# Recognizing a loop and its neighboring strands on Pseudomonas BamE

A protein surface that mixes hydrophobic side chains, exposed backbone and carboxylates poses a chemical problem: a partner has to cover the nonpolar parts while replacing the water it strips from the polar ones. The site considered here, on the beta-barrel assembly machine subunit BamE from Pseudomonas, presented that mixture to a 65-residue minibinder. All structures and binding effects below came from computation rather than measurement.

Target sequence: MIKQSLAFAALLATLGGCATNPENPVDYVTYRHEPLVEQVKIGMTKEQALALGGPASSEMGRTVYPGSCNNYVLNHDGKEQPYYVAFDANDRVQDKGFLTCKEMETNERTKNKL

Starting binder sequence: SDSHLSKKERKEIYRVAKASVEFSKNNPGGEIPKKLRKAYQKLQYKYPKAAAEMYAKLLKEAKAQ

Predicted structure:
């Protein structure tokens, strides 16, 4: 992989939308104090992440890499925003961001063709 | 803060957390009802420690079954 940072929507500022589904970088400011955004860390156990985040909106299996993905809907002053947490095969947080699991899966699928 | 958590609010955290765990158990891959998500989030944002402790406890209980 050439650059891991190019997988996120924040990378739209970087060269014409390298991700199929870009994140909105303003969301990193708007939802900064959400438990999932602030407290869930890469490498954290799924049990810990679930405790901090509460019930996922929905859960699905991953298709490009082994593991699972949780969909959440964050809420800041009534403004709702999708957020995902992806887990690896060892139930550790591998990735998270301001997309649905489906959008993240599409990004992984298109990046994997390279 | 969680130091202001009433007995009624603690029971409500339990109720919505328990319902969420049961929904996921009974509906694998299903989307949690919007009303249940919003009820939990309201309490979670107000009482983050109590909500996290309750949800962790209920998840462990569900795994033990």
């Amino acid at each position: 992989m050439i650059k891991q940072s190019l997988a996120f929507a924040a990378l739209l500022a970087t060269l014409g939308g390298c991700a199929t589904n870009p994140e909105n970088p303003v969301d990193y400011v708007t939802y900064r104090h959400e438990p999932l955004v602030e407290q869930v860390k890469i490498g954290m156990t799924k049990e810990q992440a679930l405790a901090l985040g509460g019930p996922a909106s929905s859960e699905m299996g991953r298709t490009v890499y082994p593991g699972s993905c949780n969909n959440y809907v964050l809420n800041h002053d009534g403004k709702e925003q999708p957020y995902y947490v992806a887990f690896d095969a060892n139930d550790r947080v591998q990735d998270k961001g301001f997309l649905t699991c489906k959008e993240m899966e599409t990004n992984e699928r298109t990046k994997n063709k390279l | 803060s969680d130091s202001h958590l009433s007995k009624k609010e603690r029971k409500e955290i339990y109720r919505v957390a328990k319902a969420s765990v049961e929904f996921s158990k009974n509906n694998p891959g299903g989307e949690i009802p919007k009303k249940l998500r919003k009820a939990y989030q309201k309490l979670q944002y107000k009482y983050p420690k109590a909500a996290a402790e309750m949800y962790a406890k209920l998840l462990k209980e569900a795994k033990a079954q």

In each round, mutations were made in the best binder so far, called the parent sequence, and the result was compared with that parent.

## Helix 2 of the binder

In round 1, with arginine 37 to threonine, predicted binding weakened sharply. The arginine had rested against the target's Val73 and formed a salt bridge with its Glu80, whereas the short threonine only grazed the target's Pro55. The binder's Lys34 and Lys38 took up salt bridges with Glu80, but its Gln44 lost a hydrogen bond to the backbone of target Gly53. Charge pairing alone apparently could not replace the arginine, and the mutation was discarded.

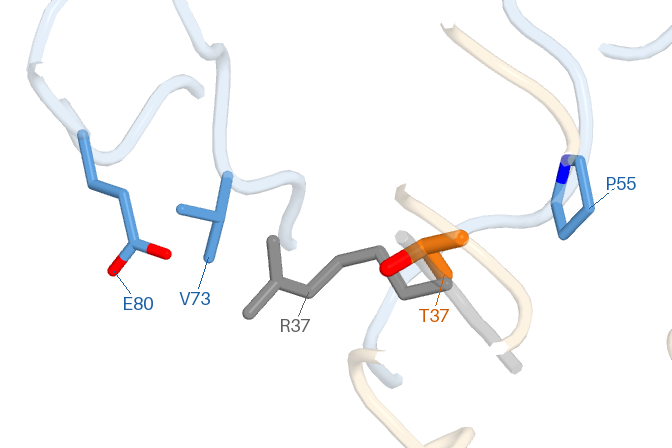
Arginine 37 to threonine near target Pro55, Val73 and Glu80, with the old side chain gray, the new one orange and target residues blue. Throughout, dashed lines are the polar contacts of just the one model drawn; the description keeps to bonds found in a majority of the models.

In round 2, the tyrosine 45 to lysine mutation boosted predicted affinity for the target. The tyrosine had lain against the target's Glu34 and Asn75, hydrogen bonding to Glu34 and to the Asn75 backbone. Lysine kept the backbone bond and formed a salt bridge with Glu34. A flexible cation probably suited this polar, acidic corner better than an aromatic ring, and Lys45 entered the parent sequence.

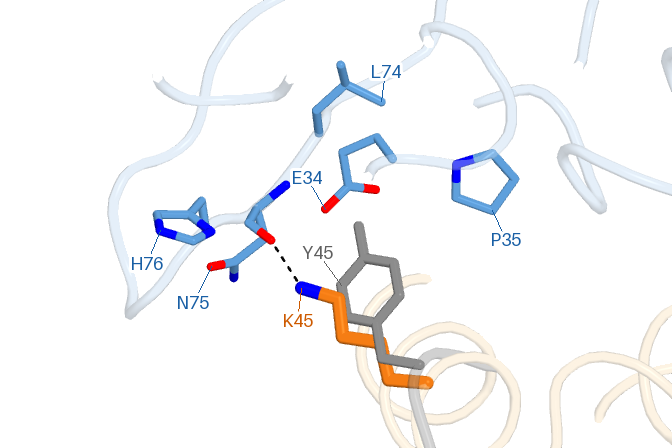
Tyrosine 45 to lysine, with target Glu34, Asn75 and their neighbors.

The predicted consequence of glutamine 41 to asparagine, in round 3, was greatly weakened binding. The glutamine had hydrogen bonded to the backbone of target Val73. An amide one methylene shorter may have fallen short of that partner, but the variant could not be placed reliably on the target, so its contacts remained unknown. Gln41 was retained.

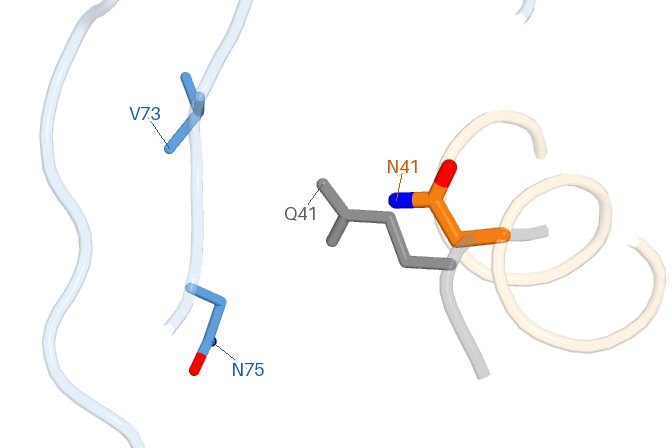
Glutamine 41 to asparagine, with target Val73 and Asn75.

In round 4, with tyrosine 40 to tryptophan, modelled binding weakened. Both rings covered the target's Gly54 and Pro55, so the larger indole found no new partner, while the binder's Lys45 lost its bond to the backbone of target Asn75. The added bulk may have nudged helix 2 out of position. The parent kept its tyrosine.

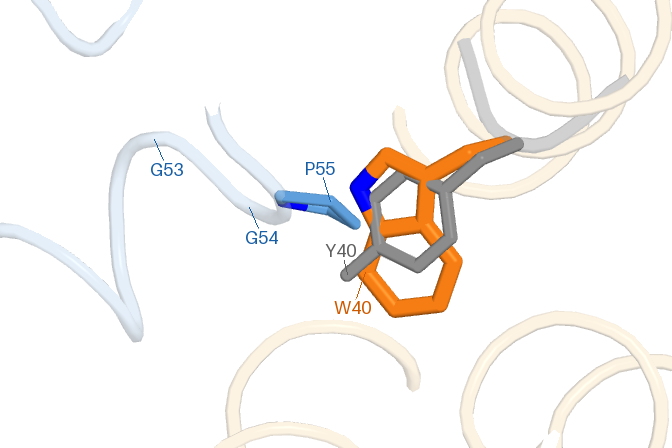
Tyrosine 40 to tryptophan, with target Gly53, Gly54 and Pro55.

## The rim and surrounding surface

In round 5, the serine 24 to arginine mutation, in helix 1, raised the expected affinity. The serine had made no lasting contact with the target. Arginine reached across to hydrogen bond with the backbone of target Ala56 and Ser57, and it lay along target Glu59 in a salt bridge. Its length and multiple donors seemed well matched to backbone carbonyls beside a carboxylate. Arg24 joined the parent sequence.

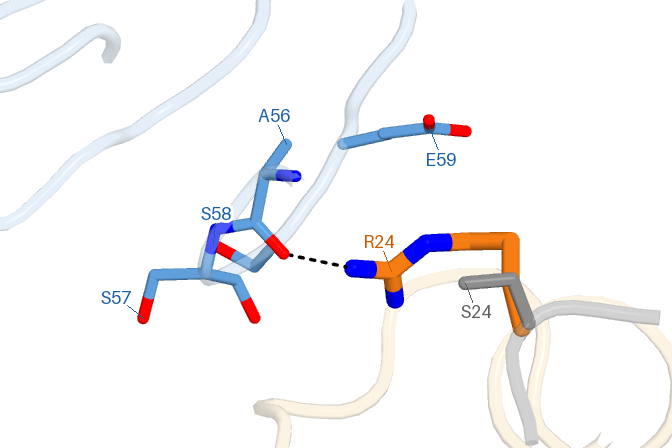
Serine 24 to arginine, with target Ala56, Ser57, Ser58 and Glu59.

The computed consequence of glutamate 53 to lysine, in round 6, was preserved binding. Neither side chain at this helix 3 position engaged the target steadily, which probably explained why even a charge reversal went unfelt. The parent was unchanged.

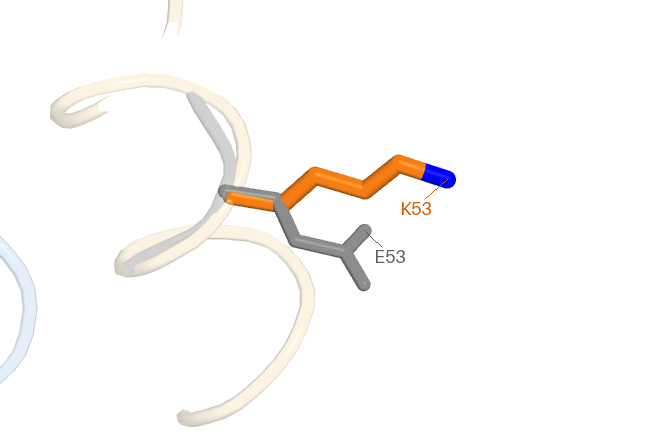
Glutamate 53 to lysine, with no target residue near enough to be drawn.

In round 7, with serine 3 to proline and glutamate 53 to lysine together, predicted binding held steady. Position 3, in the amino-terminal loop, had no persistent target contact before or after, and neither did position 53. The binder's Arg24 lost its bond to the backbone of target Ser57 at no evident cost. The pair was not adopted.

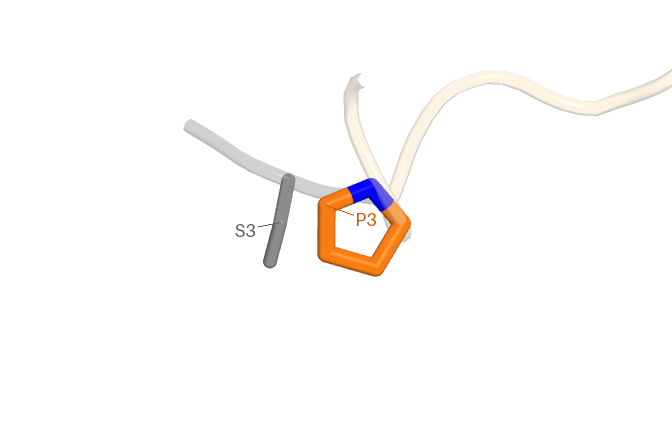
Serine 3 to proline, with no target residue within drawing distance.

In round 8, the lysine 38 to tyrosine mutation, in helix 2, spared the modelled affinity. The lysine had only brushed the target's Glu80, and the tyrosine hydrogen bonded to it. A bond to a carboxylate at the edge of an interface may do little more than replace one with water. Lys38 stayed.

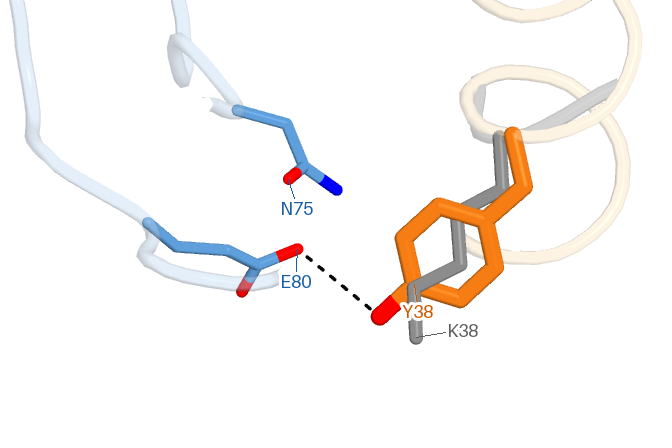
Lysine 38 to tyrosine, with target Asn75 and Glu80.

## Around the target's proline loop

Round 9 combined arginine 24 to tyrosine with tyrosine 55 to methionine, and the predicted consequence was much weaker binding. Tyr24 leaned on the target's Pro55 and Ala56 and kept the Ala56 backbone bond, but gave up the Ser57 bond and the Glu59 salt bridge. In helix 3, the binder's Tyr55 had covered target Leu50, Gly54 and Pro55, whereas methionine met only Ala51 and Pro55. Added packing of the binder's Ile32 on that proline did not compensate. Either mutation could have caused the decline, and both were dropped.

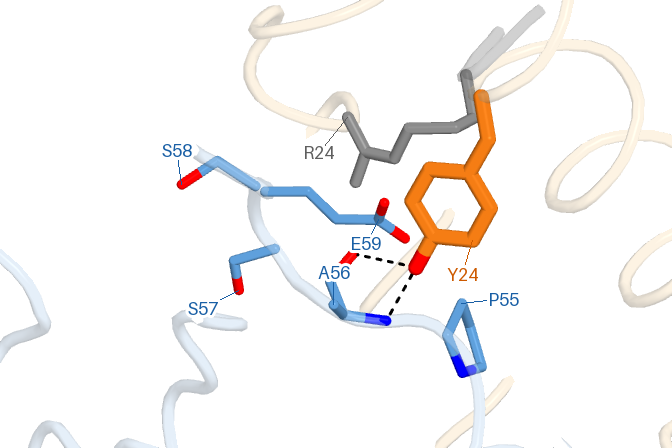
Arginine 24 to tyrosine, with the target segment from Pro55 to Glu59.

In round 10, with serine 20 to aspartate in helix 1, computed binding weakened severely. Both residues sat against the target's Pro55, and the binder's Arg24 lost its bond to the backbone of target Ser57. That bond had seemed dispensable in round 7, so the likelier cause was the cost of desolvating a carboxylate against a nonpolar ring. The mutation was rejected.

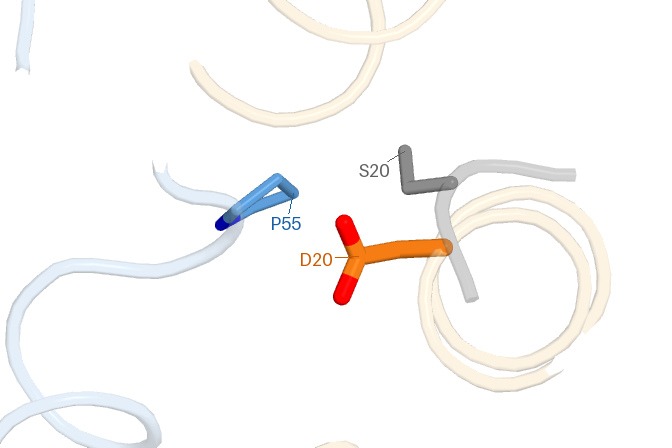
Serine 20 to aspartate, with target Pro55.

In round 11, the paired glycine 29 to lysine and arginine 37 to lysine mutations heavily compromised predicted affinity. Position 29, in the binder's loop, merely skimmed target Ser58 and Glu59 in both forms. Lys37 made only glancing contact with target Ser57 and Val73 and lacked the Glu80 salt bridge, although the binder's Ile32 gained packing on target Pro55. The echo of round 1 cast suspicion on the loss of arginine, but the two mutations were not tested separately. Neither was kept.

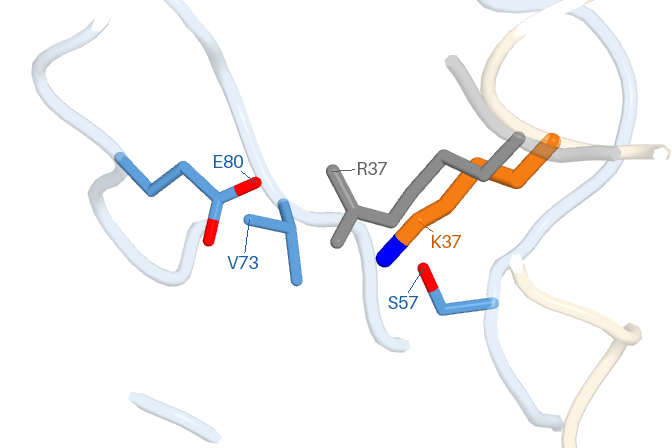
Arginine 37 to lysine, with target Ser57, Val73 and Glu80.

The expected consequence of alanine 52 to valine, in round 12, was preserved binding. This helix 3 alanine had scarcely reached the target's Ala51, while valine nestled against its Ala51 and Leu52. The binder's Gln44, however, lost its bond to the backbone of target Gly53, so gain and loss may have cancelled. The parent retained alanine.

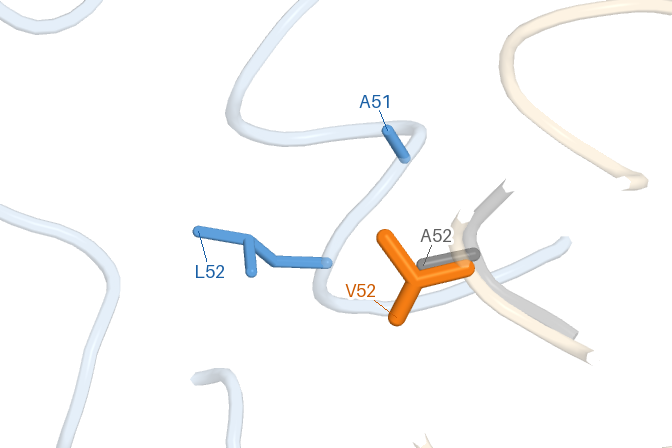
Alanine 52 to valine, with target Ala51 and Leu52.

In round 13, with serine 20 to alanine and glutamate 53 to lysine, predicted binding improved. Ala20 rested on the target's Pro55 as serine had, and Lys53 again found no steady partner. Because the lysine alone had been neutral in round 6, alanine was the probable source of the gain. Removing a hydroxyl presumably made the proline contact less costly, and alanine also favors helices. Both mutations entered the parent sequence.

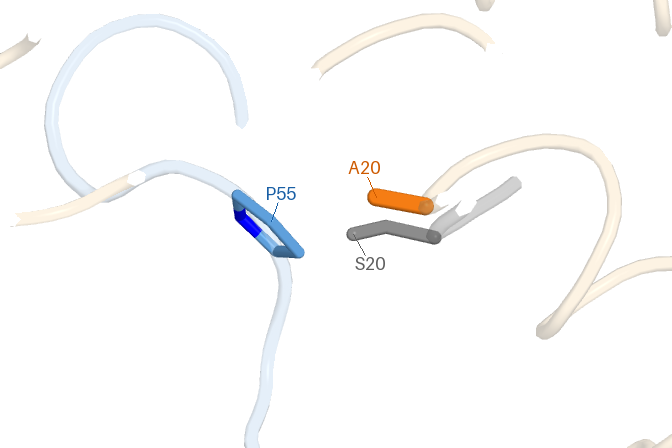
Serine 20 to alanine, with target Pro55.

In round 14, the alanine 17 to serine mutation left computed affinity essentially intact. Although it lay just one helical turn from position 20, this residue had no consistent target contact in either form, so the added hydroxyl apparently mattered little. It was not carried forward.

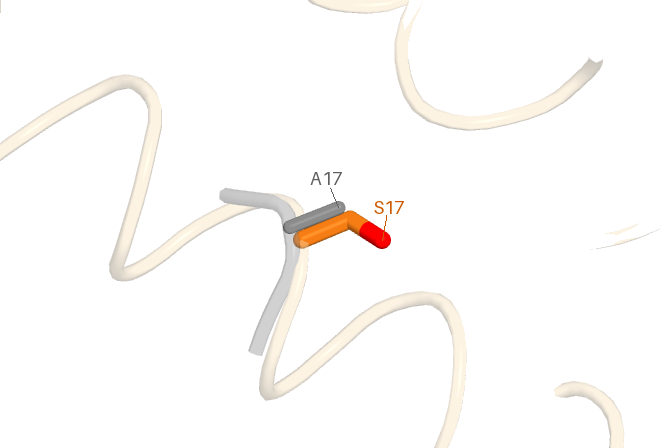
Alanine 17 to serine, with no target residue close enough to appear.

Round 15 paired alanine 20 to glycine with isoleucine 32 to glutamine, and the modelled consequence was weakened binding. Gly20 retained only a faint contact with the target's Pro55. In the binder's loop, Gln32 preserved the packing and the backbone-to-backbone hydrogen bond with target Ser57, but no longer covered the proline. Both mutations thus removed nonpolar contact from the same ring, and their shares could not be separated. The parent stood.

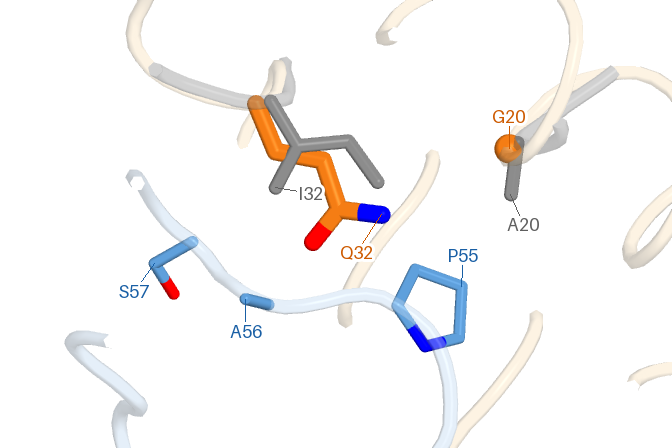
Isoleucine 32 to glutamine and alanine 20 to glycine, with target Pro55, Ala56 and Ser57.

## The binder's loop and the facing strand

In round 16, with glycine 29 to tyrosine, expected binding held steady. In the current parent, the glycine formed a backbone-to-backbone hydrogen bond with target Glu59. Tyrosine gave this up and lay against target Met60 instead, in what appeared to be an even exchange. Gly29 remained.

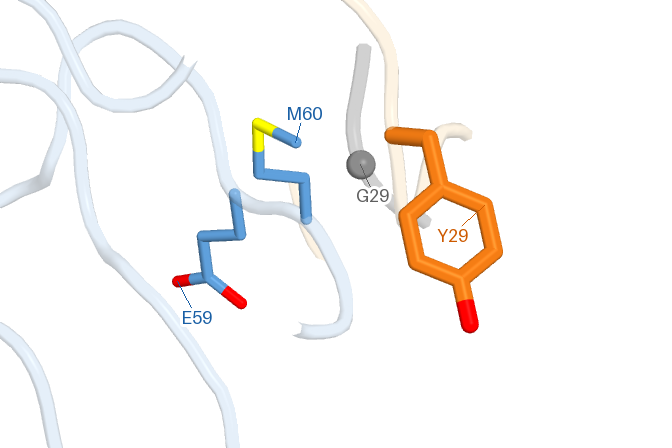
Glycine 29 to tyrosine, with target Glu59 and Met60.

In round 17, the isoleucine 32 to tyrosine mutation drastically reduced predicted affinity. Tyrosine kept the packing on target Pro55 and Ser57 and the backbone bond to Ser57, and it added contact with target Ala56. Elsewhere, the binder's Gln44 lost its bond to the backbone of target Leu52. The ring may have crowded the interface, although these contacts did not fully explain so large a decline. Ile32 was retained.

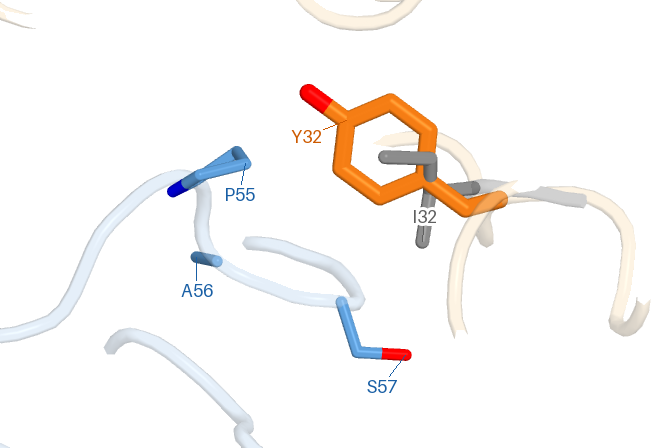
Isoleucine 32 to tyrosine, with target Pro55, Ala56 and Ser57.

## The interface as a whole

The best design was the parent established in round 13, carrying Ala20, Arg24, Lys45 and Lys53. It was predicted to bind far better than the starting design, through a confidently modelled interface.

Final binder sequence: SDSHLSKKERKEIYRVAKAAVEFRKNNPGGEIPKKLRKAYQKLQKKYPKAAAKMYAKLLKEAKAQ

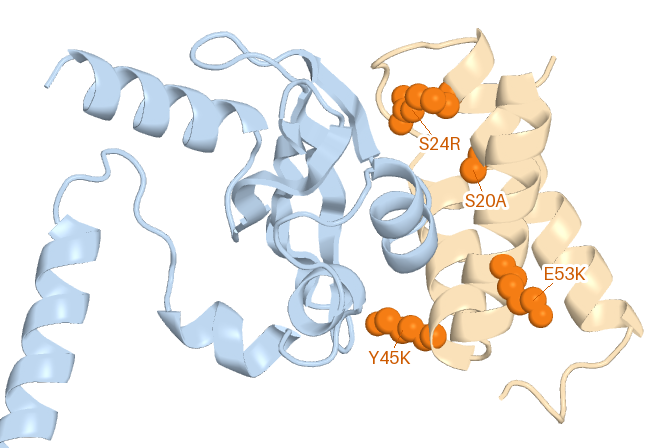
The whole final complex, with the target pale blue, the binder pale orange and the side chains that differ from the start as orange spheres.

The predictions favored a close, largely nonpolar enclosure of the target's Pro55. The binder supplied it with a small alanine at position 20, a branched isoleucine at 32 and tyrosines at 40 and 55. Its Tyr55 and Leu59 also covered target Leu50.

Around this center, they favored long polar side chains that could reach the target's backbone. The binder's Gln41 bonded to target Val73, its Gln44 to Leu52 and Gly53, its Arg24 to Ala56 and its Lys45 to Asn75, while the backbone of binder residues 29 and 32 paired with target Glu59 and Ser57. Cations met the target's carboxylates: Arg24 at Glu59, Arg37 at Glu80 and Lys63 at Glu47. The salt bridge from Lys45 to target Glu34, seen in round 2, did not persist in the final model.

The changes to avoid, on these predictions, were a negative charge at binder position 20, shorter side chains at 37 or 41, bulkier ones at 32 or 40, and combinations that thinned the cover over the target's proline.